# Tuning a minibinder against tail completion protein

The starting design was a 65-residue minibinder that rested against its target, tail completion protein, mainly through helices 1 and 3. Everything said here about structures and binding comes from computed predictions rather than measurements.

Target sequence: MPRLNIQGDVRRRLQEHFKSFTVAVSVPEKRKFPLVVVRRTGGAQEEGLDRATLTVLVWDTTEQKAYDAAAAVSDAIALLPFYAGYAKVKETSFYSDFDTSTKSPRYHISFNVWTYLPKEN

Starting binder: MSDEDRERARRKAAIRELVRLMRGSESEGEVAEVLAEMRGSSEAEREFAQGVLKLFREYRARRAR

Predicted starting complex, target first:
Amino acid sequence: MPRLNIQGDVRRRLQEHFKSFTVAVSVPEKRKFPLVVVRRTGGAQEEGLDRATLTVLVWDTTEQKAYDAAAAVSDAIALLPFYAGYAKVKETSFYSDFDTSTKSPRYHISFNVWTYLPKEN
Amino acid sequence: MSDEDRERARRKAAIRELVRLMRGSESEGEVAEVLAEMRGSSEAEREFAQGVLKLFREYRARRAR
């Protein structure tokens, strides 16, 4: 049984919540704001659990809009334990991370996300 | 601890309560009340709240069938 693709599943669920956002797993060539990029950037397996490190970047046109979008995205990720397969989520960082390459306001959010591994047999 | 940090912590606690409520409740009114208490004034937070209500309605509909 395959384990949950957390990066893709979180992207999909965020896009469903935020129809006006662009939610992706890599920075698109054309950037339409609000833009959210979701990456699994680490993790380890524990008995019966996959503990993933999830990095989420949120851009918008002003600092206040980027903050508002990031705060809402953080809330949506905190809701993940409602869904089957998600055991726990814990935000580990939330900070302003201005994108100097495109001169765009951006927030960086990190989480630990625990999901249940399929039973082996 | 800044006011922003306290507000975000309060919202996270409300979301944990929301997860419990959505799993155990048949009342959309109870879910809406929690969302109203935690909802910020931004467009992004309004969009989040609308998404939660839609999710809850879909969840209830699937359980009812």

On binder helix 1, R8, R11 and K12 formed salt bridges with the target's D75 and E91, while I15, V19 and M22 covered a greasy stretch made of target A78, L79 and F82. On binder helix 3, F48 nestled among target H17, F18, D75 and A76, and E47 hydrogen-bonded to the target loop at K19 and S20. Each round added binder mutations to the current lead, which at first was this design.

## Helix 1 and the target surface from D75 to F82

R8Q/R11H/R23V/V52L likely made a far poorer binder than the current lead. No reliable placement emerged for the variant. The three lost arginines had supplied salt bridges to target E91 and D75 and hydrogen bonds to the backbone of target P81 and F82. Their shorter, largely neutral replacements were probably poor stand-ins.

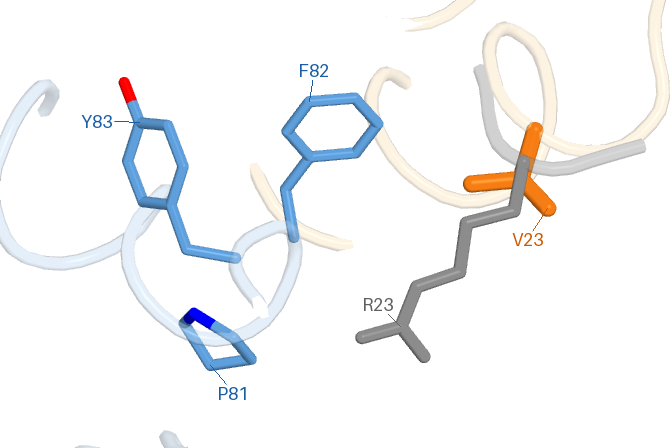
R23V laid onto the earlier pose near target P81, F82 and Y83, with the old side chain gray, the new one orange and target residues blue. Only one of the repeated predictions is pictured each time, with dashes for its possible hydrogen bonds; the discussion ignores those that don't recur across predictions.

The prediction for R8Y/I15W/S42H/Y59V placed it far below the current lead. Binder W15 touched the same target residues as the isoleucine had, and H42 gained a hydrogen bond to target D68. However, binder Y8 held neither target E91 nor F94, V59 only grazed target F82, and K12 let go of target S74 and D75. The lost charge pairs may have outweighed the gains.

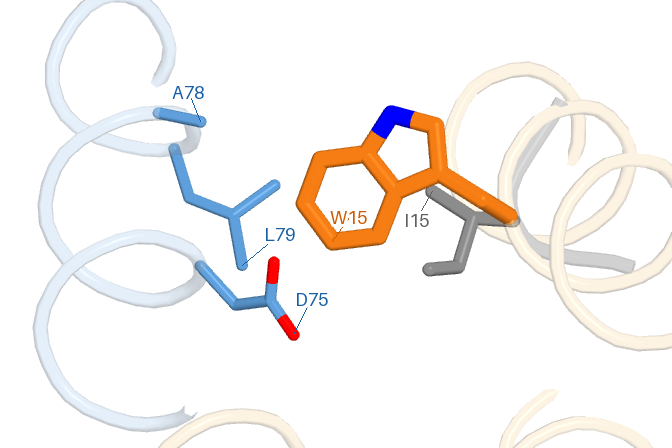
I15W beside target D75, A78 and L79, with the old binder laid onto the new pose.

With R8Y/K12S/I15S/V19F, predicted binding dropped sharply. Binder Y8 and S12 found no lasting partners, so both salt bridges to target E91 disappeared. Binder S15 traded nonpolar contact for a hydrogen bond to target D75, and F19 leaned on target A78 and L79 instead of L79 and F82. Stripping two positive charges from an acidic patch was a plausible cost.

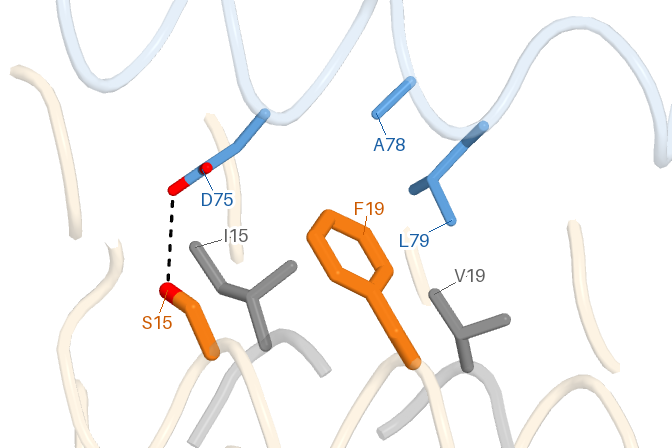
V19F and I15S near target D75, A78 and L79, with the old binder laid onto the new pose.

I15H/E45D/F48L/Y59F sent modelled binding far down relative to the current lead, and the binder settled in a different pose. Its D45 and L48 made no consistent contact, and H15 merely brushed target L79, although F59 lay against target L79 and F82. Losing the ring at binder position 48 may have helped unseat helix 3.

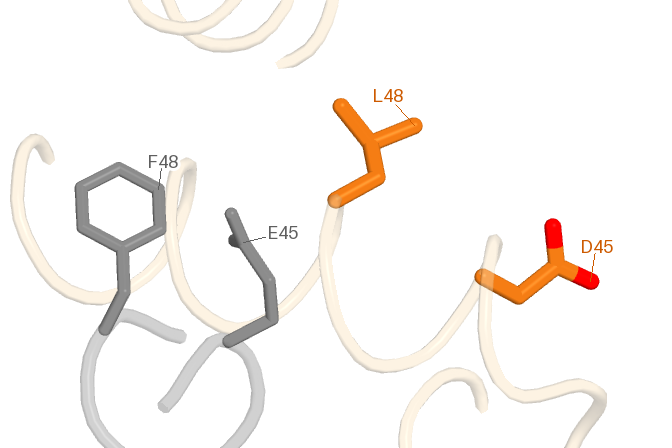
F48L and E45D, with the old binder laid onto the new pose and no target residue near enough to draw.

R8K/V19Y/M22Y/R23I likely gave a much weaker binder than the current lead. Its position on the target was uncertain, so no new contacts could be read. Lysine kept the charge at binder position 8 but lacked arginine's reach and flat, multi-donor tip. The other mutations altered three side chains touching target F82, leaving several suspects.

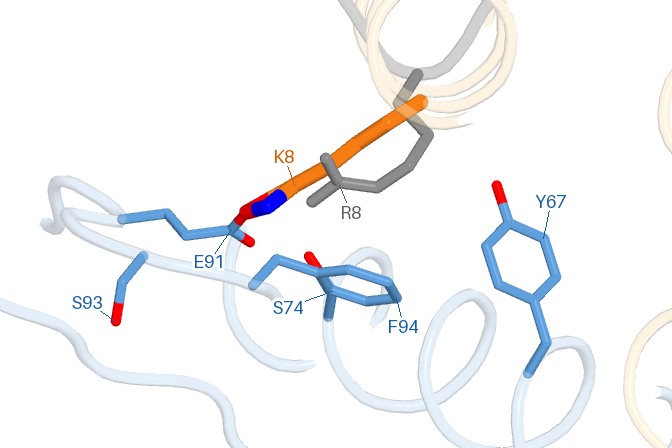
R8K with target Y67, S74, E91 and F94.

Modelling put K12T/L18Y/M22Y/G51Y well beneath the current lead. Again there was no trustworthy pose. Threonine could not reproduce binder K12's salt bridges to target D75 and E91. The three tyrosines added bulk near target L79, F82 and H17, and may have crowded the interface, particularly where a glycine had been.

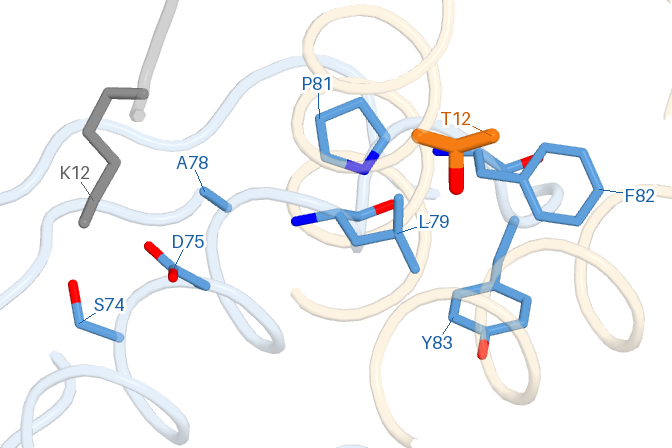
K12T laid onto the earlier pose near target S74, D75 and A78.

## Helix 3 and the start of helix 1

For S42N/E47R/F48W/L55E, expected binding fell steeply. The complex could not be modelled with confidence. Binder E47 had accepted hydrogen bonds from the loop at target K19 and S20, a job arginine does poorly. The mutations also enlarged the ring at binder position 48 and put a charge where L55 had met target F82 and Y83, either of which could have hurt.

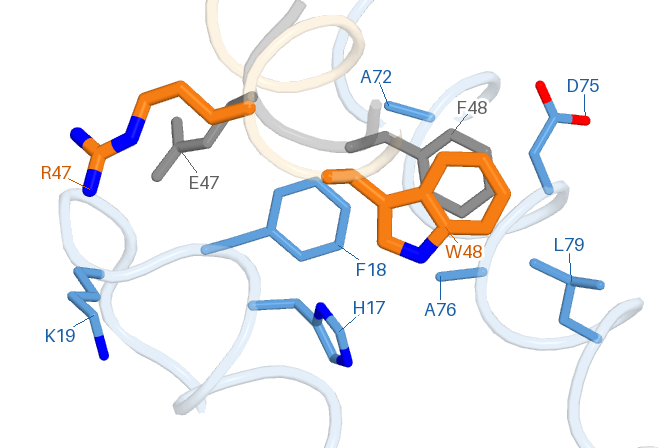
F48W and E47R with target H17, F18, K19, D75 and L79.

E4R/I15V/V19K/V52T raised predicted binding over the current lead. Binder E4 had only skimmed target Y67, whereas R4 lay against that ring, formed a salt bridge with target E63 and hydrogen-bonded to target Q64 and Y107. Binder K19 kept the valine's contacts with target L79 and F82 while its amine reached the backbone of target A78. Binder T52, similar in size to valine, added hydrogen bonding to target H17.

There were losses too: binder V15 touched only target D75, and K12 released target S74 and D75, though R8 picked up S74. The new polar links probably outweighed these, but no single mutation could be credited. All four were carried forward.

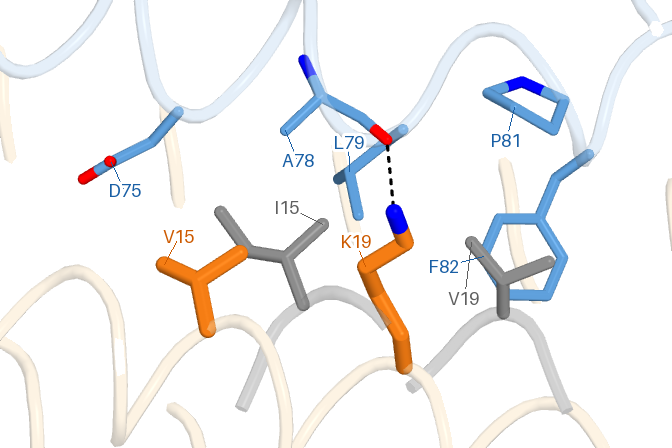
V19K and I15V beside target D75, A78, L79 and F82.

R4E/S41D/A49S/G51S likely bound far less well than the current lead. Back as glutamate, binder residue 4 lost its links to target E63, Q64 and Y107, keeping just a backbone hydrogen bond to target Y67. Binder S51 gained a hydrogen bond to target H17, but F48 lost its own, and D41 and S49 found no partners. The charge reversal near target E63 looked the likeliest cause.

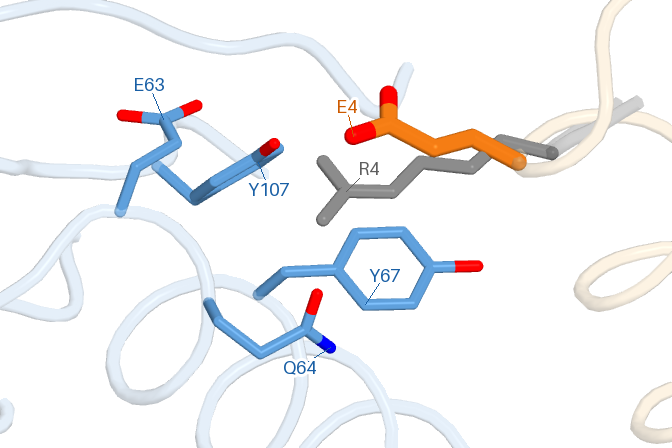
R4E with target E63, Q64, Y67 and Y107.

R8K/A44G/E47F/F48Y was computed to fall far short of the current lead. No convincing docked arrangement was found. Phenylalanine at binder position 47 could not make the glutamate's side-chain hydrogen bonds to the target loop. Tyrosine added a hydroxyl to the well-enclosed ring at 48, and glycine may have loosened helix 3.

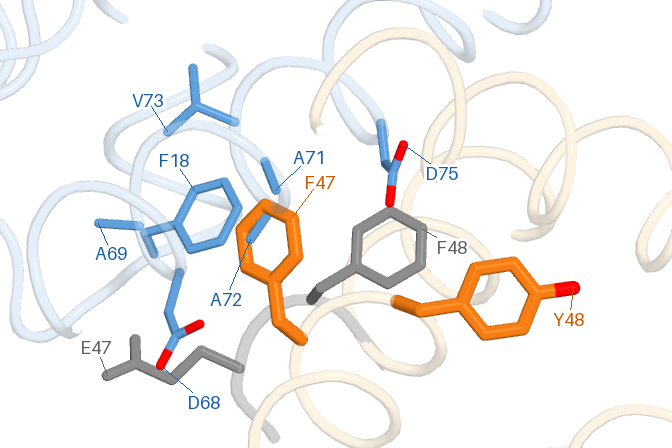
F48Y and E47F laid onto the earlier pose near target F18, A72 and D75.

With R4H/E7V/R23M/F48R, predicted binding went down a long way. The variant had no dependable pose. Histidine was probably too short and too weakly charged to replace binder R4 at target E63. Arginine at binder position 48 brought a charge to a site lined partly by target F18, A76 and L79, which nearby target D75 may not have offset.

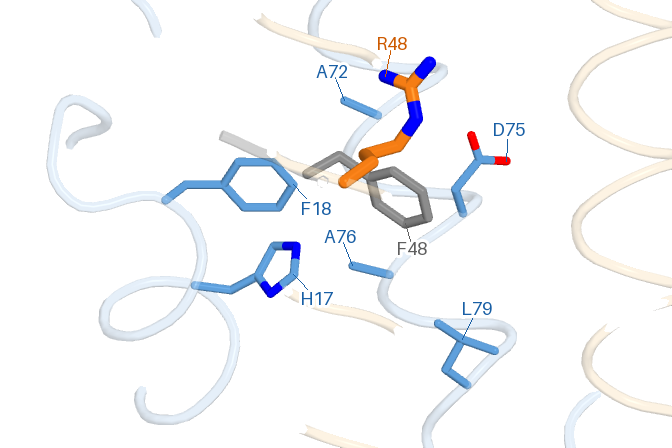
F48R with target H17, F18, D75, A76 and L79.

R4K/F48V/L55R pushed expected binding far below that of the current lead. Its placement was also unresolved. Valine would fill much less space than binder F48 had, and R55 replaced a leucine that had sat against target L79, F82 and Y83. With both nonpolar contacts altered, the round could not show whether lysine would serve at position 4.

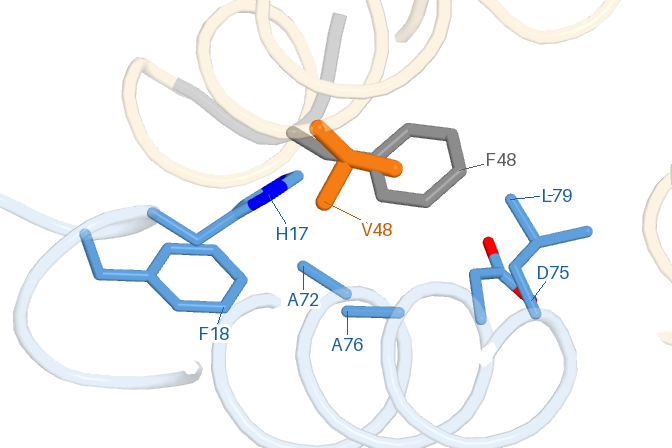
F48V with target H17, F18, A76 and L79.

## Around target H17 and Y67

E7D/M22F/K54R likely made a better binder than the current lead. Binder E7 had hardly reached target Y67, but the shorter D7 sat against it and made a hydrogen bond. Binder F22 kept the methionine's contact with target F82, now between two aromatic residues. Binder K54 had lacked a regular partner, whereas R54 hydrogen-bonded to the backbone of target E16 and H17.

Arginine suits exposed carbonyls at a helix end, which may explain why binder R54 was tolerated beside the like charge of the target's K19. Binder R11 also settled against target A71 and D75. The gain belonged to the three mutations together, and all were kept.

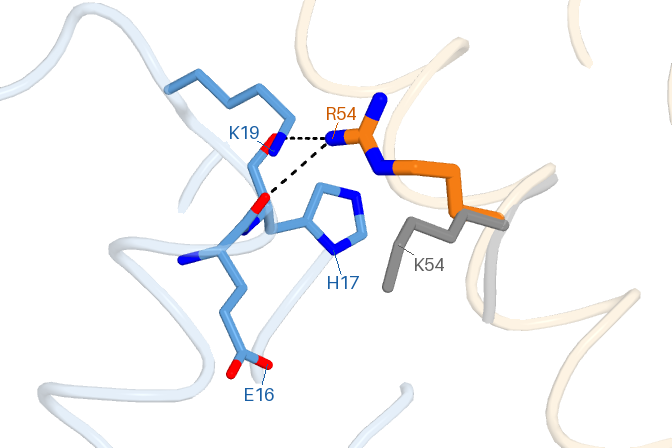
K54R with target E16, H17 and K19.

The prediction for R11Y/K19V/E47W/F48T ranked it far under the current lead. No binding mode stood out as credible. These mutations removed the side chains behind binder R11's salt bridge to target D75, binder K19's bond to target A78 and binder E47's hold on the target loop. They also shrank residue 48, so the causes could not be separated.

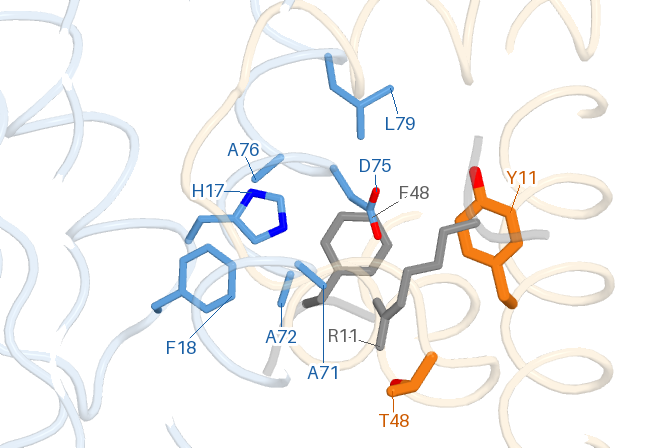
F48T and R11Y laid onto the earlier pose near target H17, F18, A71 and D75.

For R4V/S42A/F48S, modelled binding declined heavily. Binder V4 still touched target Y67 but made none of the arginine's polar bonds, and A42 lost target D68. Binder S48 retained a backbone hydrogen bond to target H17 and contact with target F18, but no longer reached target D75, A76 or L79. Binder T52 lost its bonds to target H17 too, suggesting that both helices had loosened.

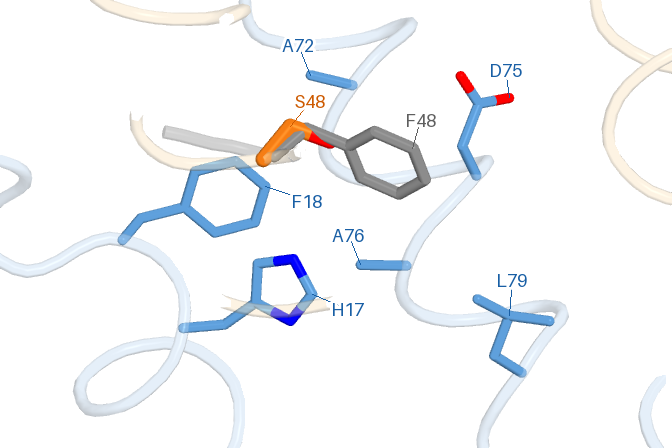
F48S with target H17, F18, D75, A76 and L79.

R8I/F22Y/R54F/R62Q left predicted binding far lower than the current lead's. Binder Y22 still met target F82, but I8, F54 and Q62 held nothing consistently. That cost the links to target Y67, S74, E91 and F94, along with bonds to the backbone of target E16, H17 and F82. Binder R4 also lost target E63 and Q64, hinting that the contacts along helix 1 supported one another.

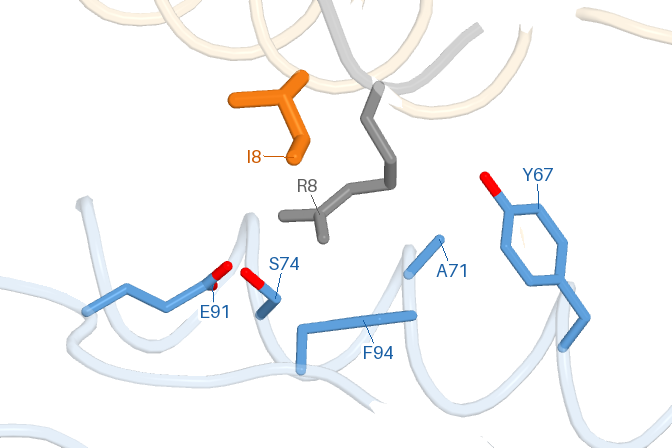
R8I with target Y67, S74, E91 and F94.

R4Y/R8W/R11W/A44W likely produced a much poorer binder than the current lead. The rings did find partners: binder Y4 and W8 hydrogen-bonded to target D68, W11 did so to target D75, and W44 spread across target F18, F21, D68 and A72. But the salt bridges to target E63, D75 and E91 were gone. Extra aromatic surface apparently could not replace charge pairing.

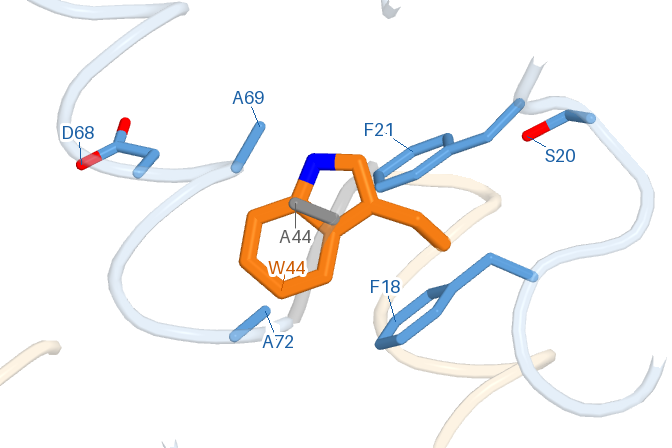
A44W with target F18, F21, D68 and A72.

Modelling placed E47D/F48M/G51T far behind the current lead. The shorter binder D47 kept a bond to the backbone of the target's K19 but lost target S20 and F18. Binder M48 held much of the phenylalanine's site, though not target L79. Binder T51 gained a bond to the backbone of target E16, while K12 lost target E91. These shifts only partly explained so large a drop.

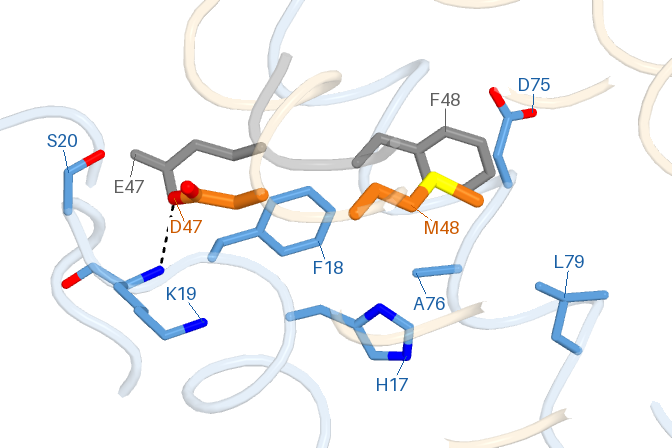
F48M and E47D with target H17, F18, K19, S20 and L79.

## What the target wants

The best design combined E4R/I15V/V19K/V52T with E7D/M22F/K54R. It was predicted to bind far better than the starting design, with a confidently modelled interface.

Final binder: MSDRDRDRARRKAAVRELKRLFRGSESEGEVAEVLAEMRGSSEAEREFAQGTLRLFREYRARRAR

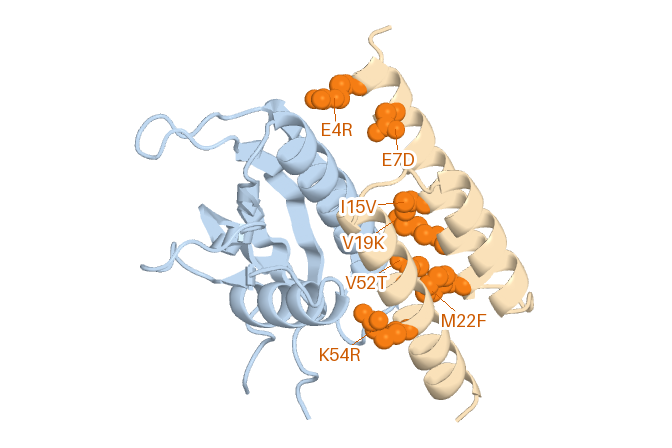
The final complex, with the target pale blue, the binder pale orange and side chains that differ from the start as orange spheres.

Since mutations always came in groups, the preferences at individual positions were inferences. On binder helix 1, the predictions favored arginines at 4, 8 and 11 and lysine at 12, facing target E63, E91 and D75. They also favored aspartate at 7 against target Y67, a compact valine at 15, lysine at 19 reaching the backbone of target A78, and phenylalanine at 22 against target F82.

On binder helix 3, they favored phenylalanine at 48, between target F18 and L79. Every variant that replaced it, whether with a smaller, larger or more polar residue, fared far worse. Around it, the preferred set was glutamate at 47 for the target loop at K19 and S20, threonine at 52 and arginine at 54 for target H17, and leucine at 55 for target L79 and Y83.

The predictions argued against stripping positive charge from helix 1, trading its arginines for aromatic rings, or disturbing binder E47 and F48. Both predicted gains left R8, R11, K12, E47 and F48 in place and added polar bonds from positions that had previously made little contact.